# Editing an antibody against an HPr family phosphocarrier protein

The target is an HPr family phosphocarrier protein from Bacillus mesophilus: MKSGRINAKDMVTIVQTANNFKSSIVLHVENKIVDVKSFLGLTVSLLSKSSPYKLEVHGDDEEVAKKEMKEAFKEYGIEVEV

The starting antibody Fv, numbered sequentially along each chain, is: VH: QVQLQESGPGLVKPSETLSLTCTVSGGSVSNYSYSWGWIRQPPGKGLEWIGSIFSTEKTLYNPSLKSRVTISVDTSKNQFSLKMNSMTAADTAVYYCARGRLLRVIGIKNIETLLIDYWGQGTLVTVSS VL: QSALTQPPSVSGAPGQRVAISCTGSSANIGAGMGVHWYQQLPRTAPKLLIYGNSNRASGVPDRFSGSQSGTSASLVITGLQPEDEADYFCQSIDVDLIAVVFGTGTKVTVL

Predicted starting complex, target first:
Amino acid sequence: MKSGRINAKDMVTIVQTANNFKSSIVLHVENKIVDVKSFLGLTVSLLSKSSPYKLEVHGDDEEVAKKEMKEAFKEYGIEVEV
Amino acid sequence: QVQLQESGPGLVKPSETLSLTCTVSGGSVSNYSYSWGWIRQPPGKGLEWIGSIFSTEKTLYNPSLKSRVTISVDTSKNQFSLKMNSMTAADTAVYYCARGRLLRVIGIKNIETLLIDYWGQGTLVTVSS
Amino acid sequence: QSALTQPPSVSGAPGQRVAISCTGSSANIGAGMGVHWYQQLPRTAPKLLIYGNSNRASGVPDRFSGSQSGTSASLVITGLQPEDEADYFCQSIDVDLIAVVFGTGTKVTVL
Repeated sequence: MKSGRINAKDMVTIVQTANNFKSSIVLHVENKIVDVKSFLGLTVSLLSKSSPYKLEVHGDDEEVAKKEMKEAFKEYGIEVEV
Repeated sequence: QVQLQESGPGLVKPSETLSLTCTVSGGSVSNYSYSWGWIRQPPGKGLEWIGSIFSTEKTLYNPSLKSRVTISVDTSKNQFSLKMNSMTAADTAVYYCARGRLLRVIGIKNIETLLIDYWGQGTLVTVSS
Repeated sequence: QSALTQPPSVSGAPGQRVAISCTGSSANIGAGMGVHWYQQLPRTAPKLLIYGNSNRASGVPDRFSGSQSGTSASLVITGLQPEDEADYFCQSIDVDLIAVVFGTGTKVTVL
């Protein structure tokens, strides 16, 4: 059951996954950019399961990061487009 | 190199509102890699985070202060500000503006990298009748 | 009160080793939130010393080192110098409070 809001512990998981990579990892939310590596920044954005967010990944390990991050968000019902 | 400079009154009367501004030079308050925050230190005591504003312009505040604190950003002036209502003698402190940076540490799992890499020089605010 | 606890003071003679503990919980250090250390020389603003548990900031001598284990962290100064006399603070993120948290602070005195 993947409905409702992501809790703080679930956000820790997403942030921890992002922090495994050198690449810059950002999410576009409401025409703003959120650093996915920031627990506080990501949590305050109050992500929902209603529509895909644009994920932007740049760096030497970007291909692995894109795959891992897409799966990490999907685990909690959040769709991202890379 | 980034520089942060606090400005505002050094003396505030009890029950009044503190208003401080931080001017950022050598960088942009709009950069998504950073957050902008306020930290205070009562004389002879430790550091207390007041709150931060993120690139989304959303804010987070210390839960113990949240009811009387507002942080805002003015991108046209490259500044961010603190307002704190209902000041008391217990609020006498040096107030620092600060830049929060996210740094990734390769090979170390489960690390939140939001750190404070630049501090202003601090401004003493005394609350006295 | 503070989510991170440090000893109020430590002291050592020049050349000696001192260690400063930073005790947290499963909601901060134990949740994998990184630990940063700041040095505050007398009458100055804090300055970043160690970030991400063990990485020295630019210009910080090798005699400063940091580590983390479980819910605690440690800052070690070897070869203590007179200029190391300062206050030292650890910092992390607490996921229950959704907040930046600082340690209680440690005064290092060089004898």

All structures and changes in binding described here are computed, not measured.

## Mutant 1

What follows from heavy R to D at position 104, where the arginine lies against the target's like-charged K37?

The calculation favors it, and D104 is carried into the running best. The aspartate only grazes target S24 and D35, so relief of charge repulsion is the likely reason.

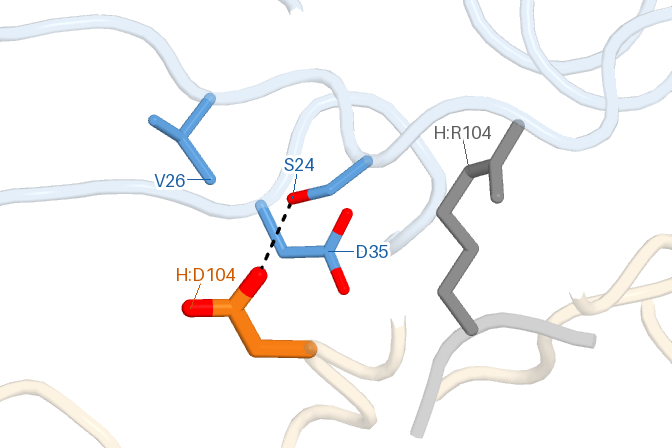
Heavy R to D at position 104 near target S24, V26 and D35, with the old side chain gray and overlaid on the new pose, the new one orange and the target blue. Throughout, dashed lines are the polar contacts of just the one model drawn; the discussion ignores those that don't recur across predictions.

## Mutant 2

Heavy I106 rests on target S24, and heavy I111 brushes target N19, D35 and K37. How do I to L at position 106 and I to Y at position 111 fare?

The mutant ranks far lower. No reliable pose emerges, so contacts cannot explain the drop or assign it to either edit.

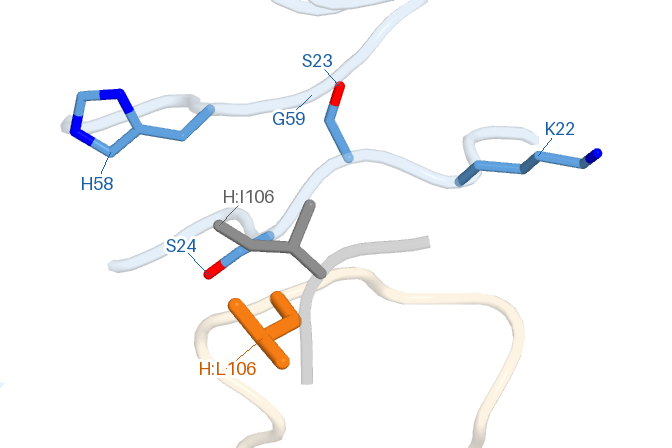
Heavy I to L at position 106, overlaid on the earlier pose near target K22, S24 and H58.

## Mutant 3

Heavy Y32 lies against target K32 and I33, while heavy I108 skims target K22 and K37. What about Y to Q at position 32 with I to P at position 108?

The pair is predicted to weaken binding. Heavy Q32 hydrogen-bonds to the target's I33 backbone, P108 grazes target N19, and the pose shifts, parting heavy K109 from target F21 and K22. Either the lost ring or a proline-stiffened loop could be responsible.

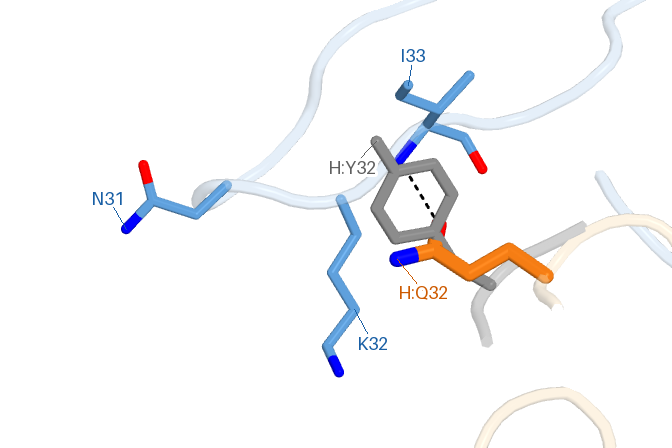
Heavy Q replacing Y at position 32, beside target N31, K32 and I33.

## Mutant 4

Heavy L60 sits against target L40 and V44, and heavy L103 just reaches target D35. What comes of L to F at position 60 with L to D at position 103?

The calculation strongly disfavors them and yields no dependable pose. Crowding by the ring and repulsion from target D35 are both possible, but there are no contacts to confirm either.

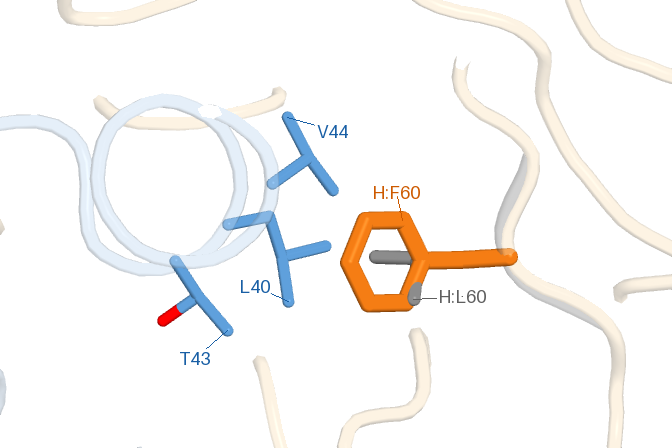
Heavy L to F at position 60, overlaid on the earlier pose near target L40, T43 and V44.

## Mutant 5

Heavy T56 grazes target K32, and light M33 covers target V12, V15 and F39. What happens with heavy T to S at position 56 and light M to S at position 33?

This mutant ranks lower. Heavy S56 settles against target K32, but light S33 makes no lasting contact, and the pose moves. Uncovering the hydrophobic patch is a plausible cost, though the edits are not tested apart.

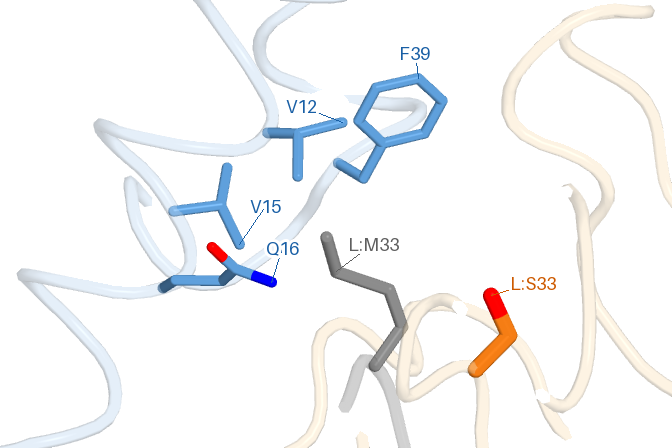
Light S replacing M at position 33, with target V12, V15, Q16 and F39.

## Mutant 6

Heavy Y32 touches target K32 and I33, and the backbone of light A31 hydrogen-bonds to target Q16. How does heavy Y to R at position 32 do alongside light A to I at position 31?

Predicted binding weakens. Light I31 keeps the backbone bond and adds contact with target V12. Heavy R32, however, gives up the ring's packing and brings a positive charge near target K32, which probably outweighs that gain.

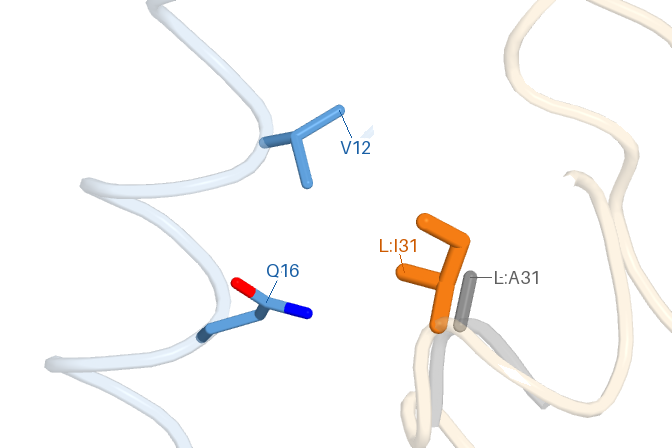
Light I replacing A at position 31, near target V12 and Q16.

## Mutant 7

Heavy L102 brushes target D35 and S38, and heavy L114 leans on target L40. What is the effect of L to T at position 102 with L to E at position 114?

The mutant ranks higher, and both edits join the running best. Heavy T102 hydrogen-bonds to target D35 and rests on S38, while heavy E114 hydrogen-bonds to target S38 and still touches L40. Polar side chains seem to suit this stretch, which offers partners that leucine's side chain cannot use. The credit belongs to the pair.

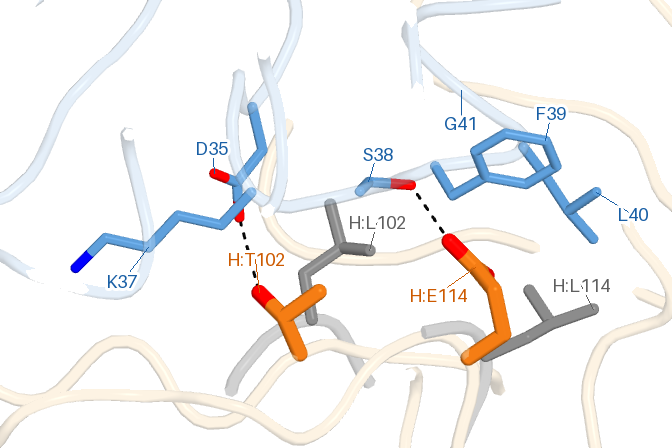
Heavy L to T at position 102 and L to E at position 114 near target D35, S38 and L40, with the old binder overlaid on the new pose.

## Mutant 8

Heavy S33 has no consistent contact with the target. Does S to R at position 33 make a difference?

The rank hardly moves, and the running best stands. The arginine only skims target D35, while heavy D104 loses its contact with target S24. A nearby opposite charge is apparently not enough without a firm pairing.

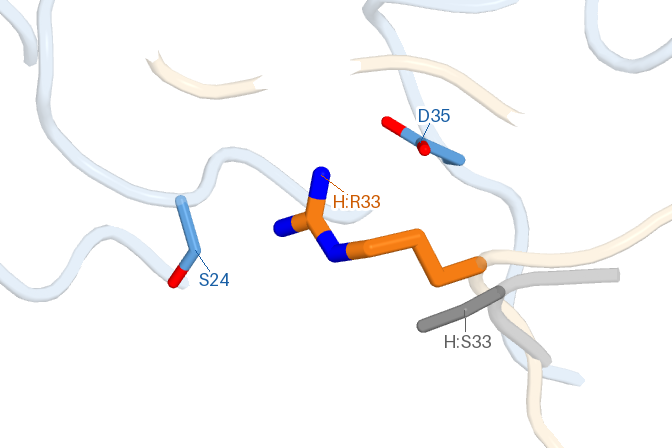
Heavy R replacing S at position 33, near target S24 and D35.

## Mutant 9

With heavy L60 still against target L40 and V44, how does L to F at position 60 fare alone?

It is disfavored by the calculation. The ring keeps those neighbors and reaches target T43, but light I98 loses T43 and heavy D104 loses target S24. The extra bulk seems to displace other contacts, which also fits mutant 4.

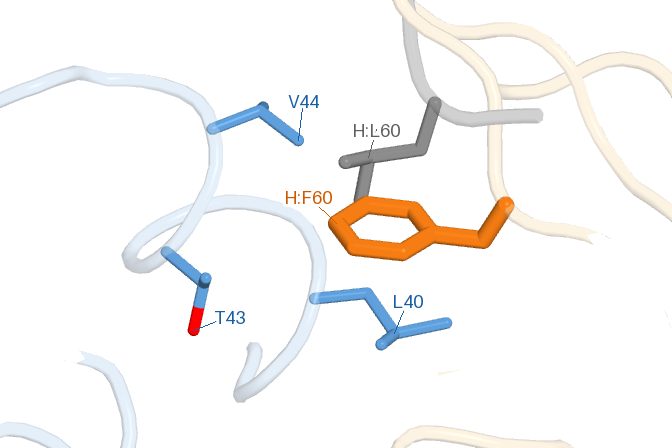
Heavy F replacing L at position 60, with target L40, T43 and V44.

## Mutant 10

In the running best, heavy D104 forms a salt bridge with target K37 and a hydrogen bond with S24, close to the target's like-charged D35. What does D to Y at position 104 do?

The edit is predicted to weaken binding. Tyrosine lies against target K22 and K37 and hydrogen-bonds to the K22 backbone. Those contacts apparently cannot make up for the lost charge pairing.

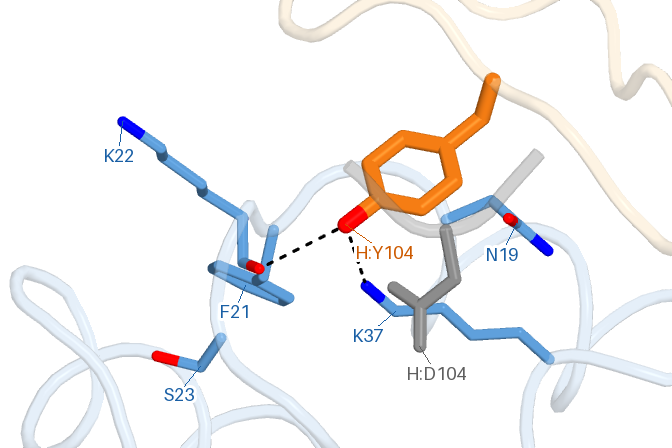
Heavy D to Y at position 104 near target K22 and K37, with the old binder overlaid on the new pose.

## Mutant 11

Heavy Y32 now rests on target V26 and I33, and light M33 on target V12, V15 and F39. Where do heavy Y to W at position 32 and light M to K at position 33 rank?

They rank about level with the running best and are not kept. Heavy W32 retains the ring's contacts and adds target D35, whereas light K33 holds only target V12. A gain may offset a loss, or both edits may simply be tolerated.

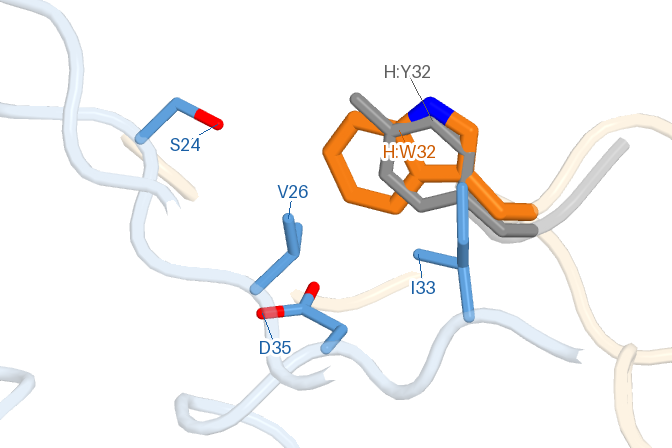
Heavy W replacing Y at position 32, among target S24, V26, I33 and D35.

## Mutant 12

Heavy K58 touches target V44, and heavy I111 grazes target N19. What results from K to R at position 58 with I to K at position 111?

The pair is predicted to strengthen binding, and both edits enter the running best. Heavy R58 keeps target V44, reaches L46, forms a salt bridge with E30 and hydrogen-bonds to the S45 backbone. Heavy K111 still only grazes target N19. Arginine's longer reach and broad charged tip offer a likely explanation, although neither edit is isolated.

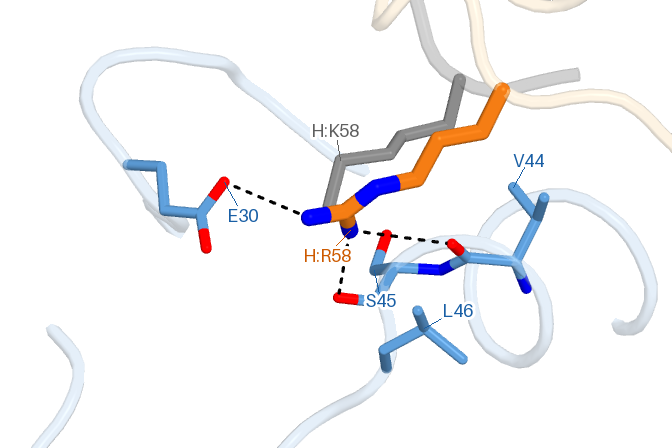
Heavy R replacing K at position 58, with target E30, V44, S45 and L46.

## Mutant 13

Heavy T56 lies against target K32. What comes of T to A at position 56?

Predicted binding is essentially unchanged, so threonine stays. Alanine loses the contact and heavy R58 loses its bonds to target E30 and S45, but heavy E57 gains a salt bridge with target K32. The loop appears able to trade one charge pair for another.

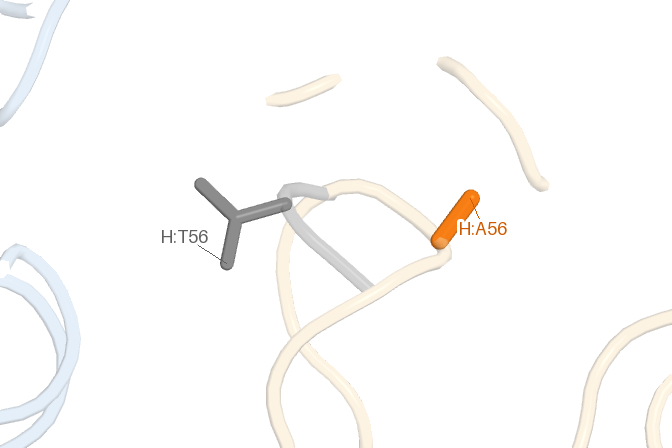
Heavy T to A at position 56, with the old binder overlaid on the new pose and no target residue near enough to draw.

## Mutant 14

Heavy N110 makes no lasting target contact, while light I93 sits on target F39 and L40. How do heavy N to K at position 110 and light I to V at position 93 compare?

The calculation has no clear preference, and neither is kept. Heavy K110 also stays off the target, and light V93 retains both neighbors. A slightly smaller hydrophobic side chain seems sufficient there.

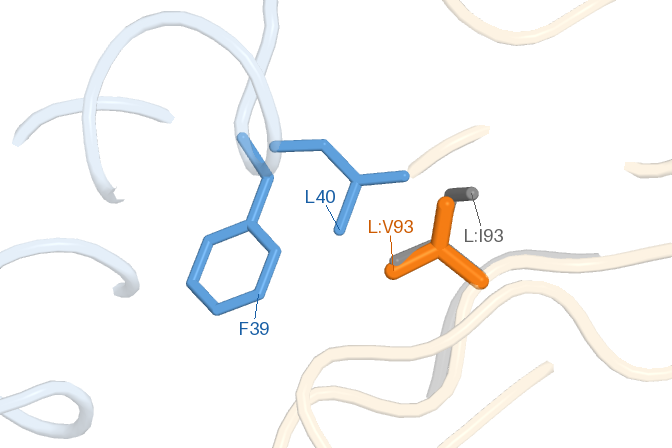
Light V replacing I at position 93, beside target F39 and L40.

## Mutant 15

Heavy E114 hydrogen-bonds to target S38 and the L40 backbone, and light M33 covers target V12, V15 and F39. What about heavy E to D at position 114 with light M to F at position 33?

The mutant ranks about the same and is set aside. Heavy D114 keeps those bonds and adds a bond to the target's F39 backbone, while light F33 covers the same patch plus target Q16. Each edit preserves the local chemistry, which probably explains the tie.

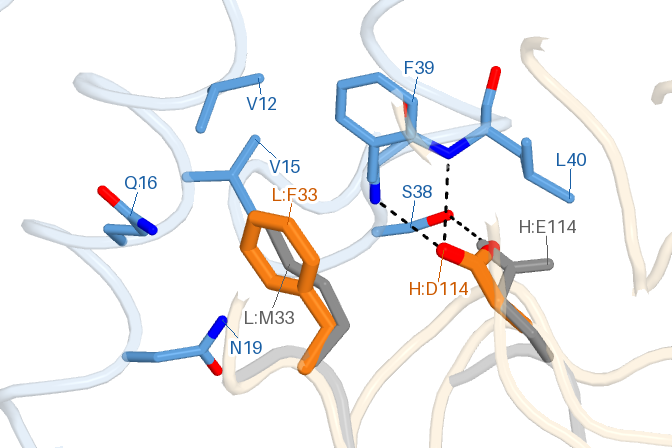
Heavy E to D at position 114 and light M to F at position 33, with target V12, V15, S38, F39 and L40.

## Mutant 16

Heavy D104 has a salt bridge with target K37 and a backbone hydrogen bond to target D35. What happens with D to E at position 104?

Predicted binding holds steady, and aspartate remains. Glutamate keeps both interactions, though its charge comes close to target D35. Charge seems to matter more here than exact length.

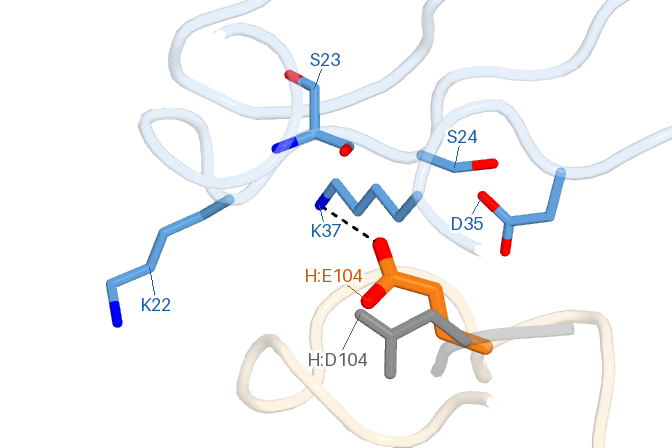
Heavy E replacing D at position 104, near target S24, D35 and K37.

## Mutant 17

Heavy D104 pairs with target K37, and heavy N110 stays clear of the target. How do D to K at position 104 and N to F at position 110 fare?

They are disfavored by the calculation. Neither new residue holds a target contact, and heavy T113 loses its bond to the target's K37 backbone. Charge reversal is the likelier cause, in line with the other residues tried at position 104, though F110 may contribute.

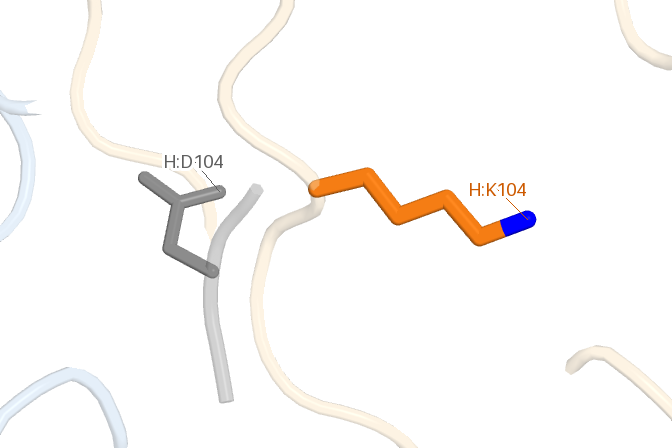
Heavy D to K at position 104, with the old binder overlaid on the new pose and no target residue in range.

## Mutant 18

Heavy T56 touches target K32, and heavy T59 skims target V44. What follows from T to E at position 56 with T to Y at position 59?

The rank is much the same, and the running best is retained. Heavy E56 only brushes target K32, without a salt bridge, and heavy Y59 still skims target V44. Both seem too peripheral to add much.

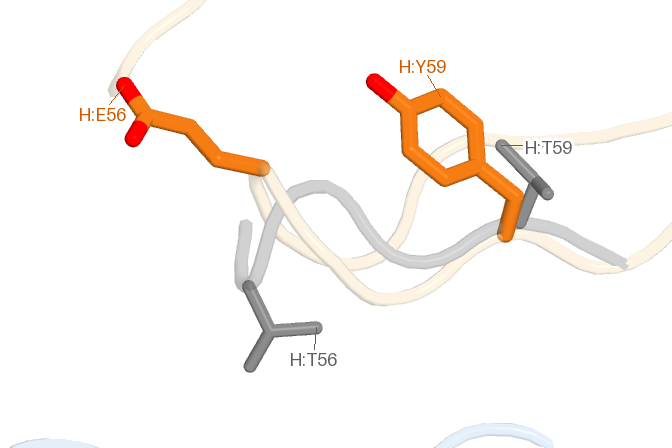
Heavy T to E at position 56 and T to Y at position 59, with the old binder overlaid on the new pose and no target residue close enough to show.

## The final design

Mutant 12 is the overall best, ranking far higher than the start with a confidently predicted interface. It carries heavy R58, T102, D104, K111 and E114: VH: QVQLQESGPGLVKPSETLSLTCTVSGGSVSNYSYSWGWIRQPPGKGLEWIGSIFSTERTLYNPSLKSRVTISVDTSKNQFSLKMNSMTAADTAVYYCARGRTLDVIGIKNKETELIDYWGQGTLVTVSS VL: QSALTQPPSVSGAPGQRVAISCTGSSANIGAGMGVHWYQQLPRTAPKLLIYGNSNRASGVPDRFSGSQSGTSASLVITGLQPEDEADYFCQSIDVDLIAVVFGTGTKVTVL

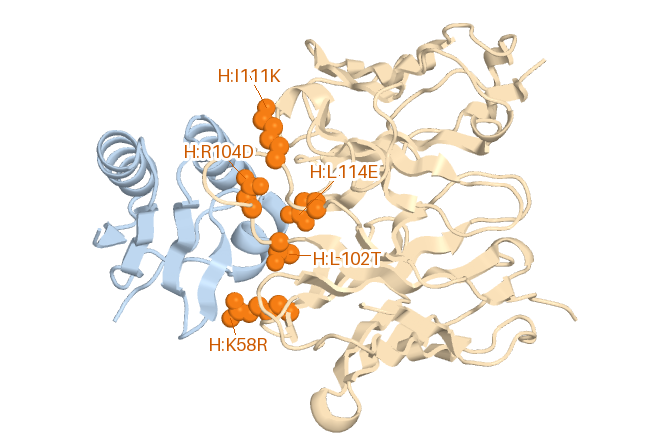
The whole final complex, with the target pale blue, the binder pale orange and the changed side chains as orange spheres.

## What this target wants

The predictions favor an acid, D or E, at heavy 104 facing target K37. They also favor polar residues at heavy 102 and 114 near target D35 and S38, with E114 holding its hydrogen bonds in the final model, and R at heavy 58 reaching target E30 and the S45 backbone. The support for positions 102, 114 and 58 comes from paired edits.

Hydrophobic contacts carry much of the remaining modelled interface. Heavy F54 and L60 cover target L40 and V44, while light M33, I93, V95 and I98 surround target F39. An aromatic ring at heavy 32 appears to suit target I33. Heavy 56 is comparatively forgiving.

The calculations argue against a positive charge or tyrosine at heavy 104 and against F at heavy 60. Less certainly, they disfavor Q or R at heavy 32 and S at light 33. The steepest predicted losses come from heavy L106 with Y111 and heavy F60 with D103. Extra contacts alone do not ensure a higher rank, especially when they displace existing ones.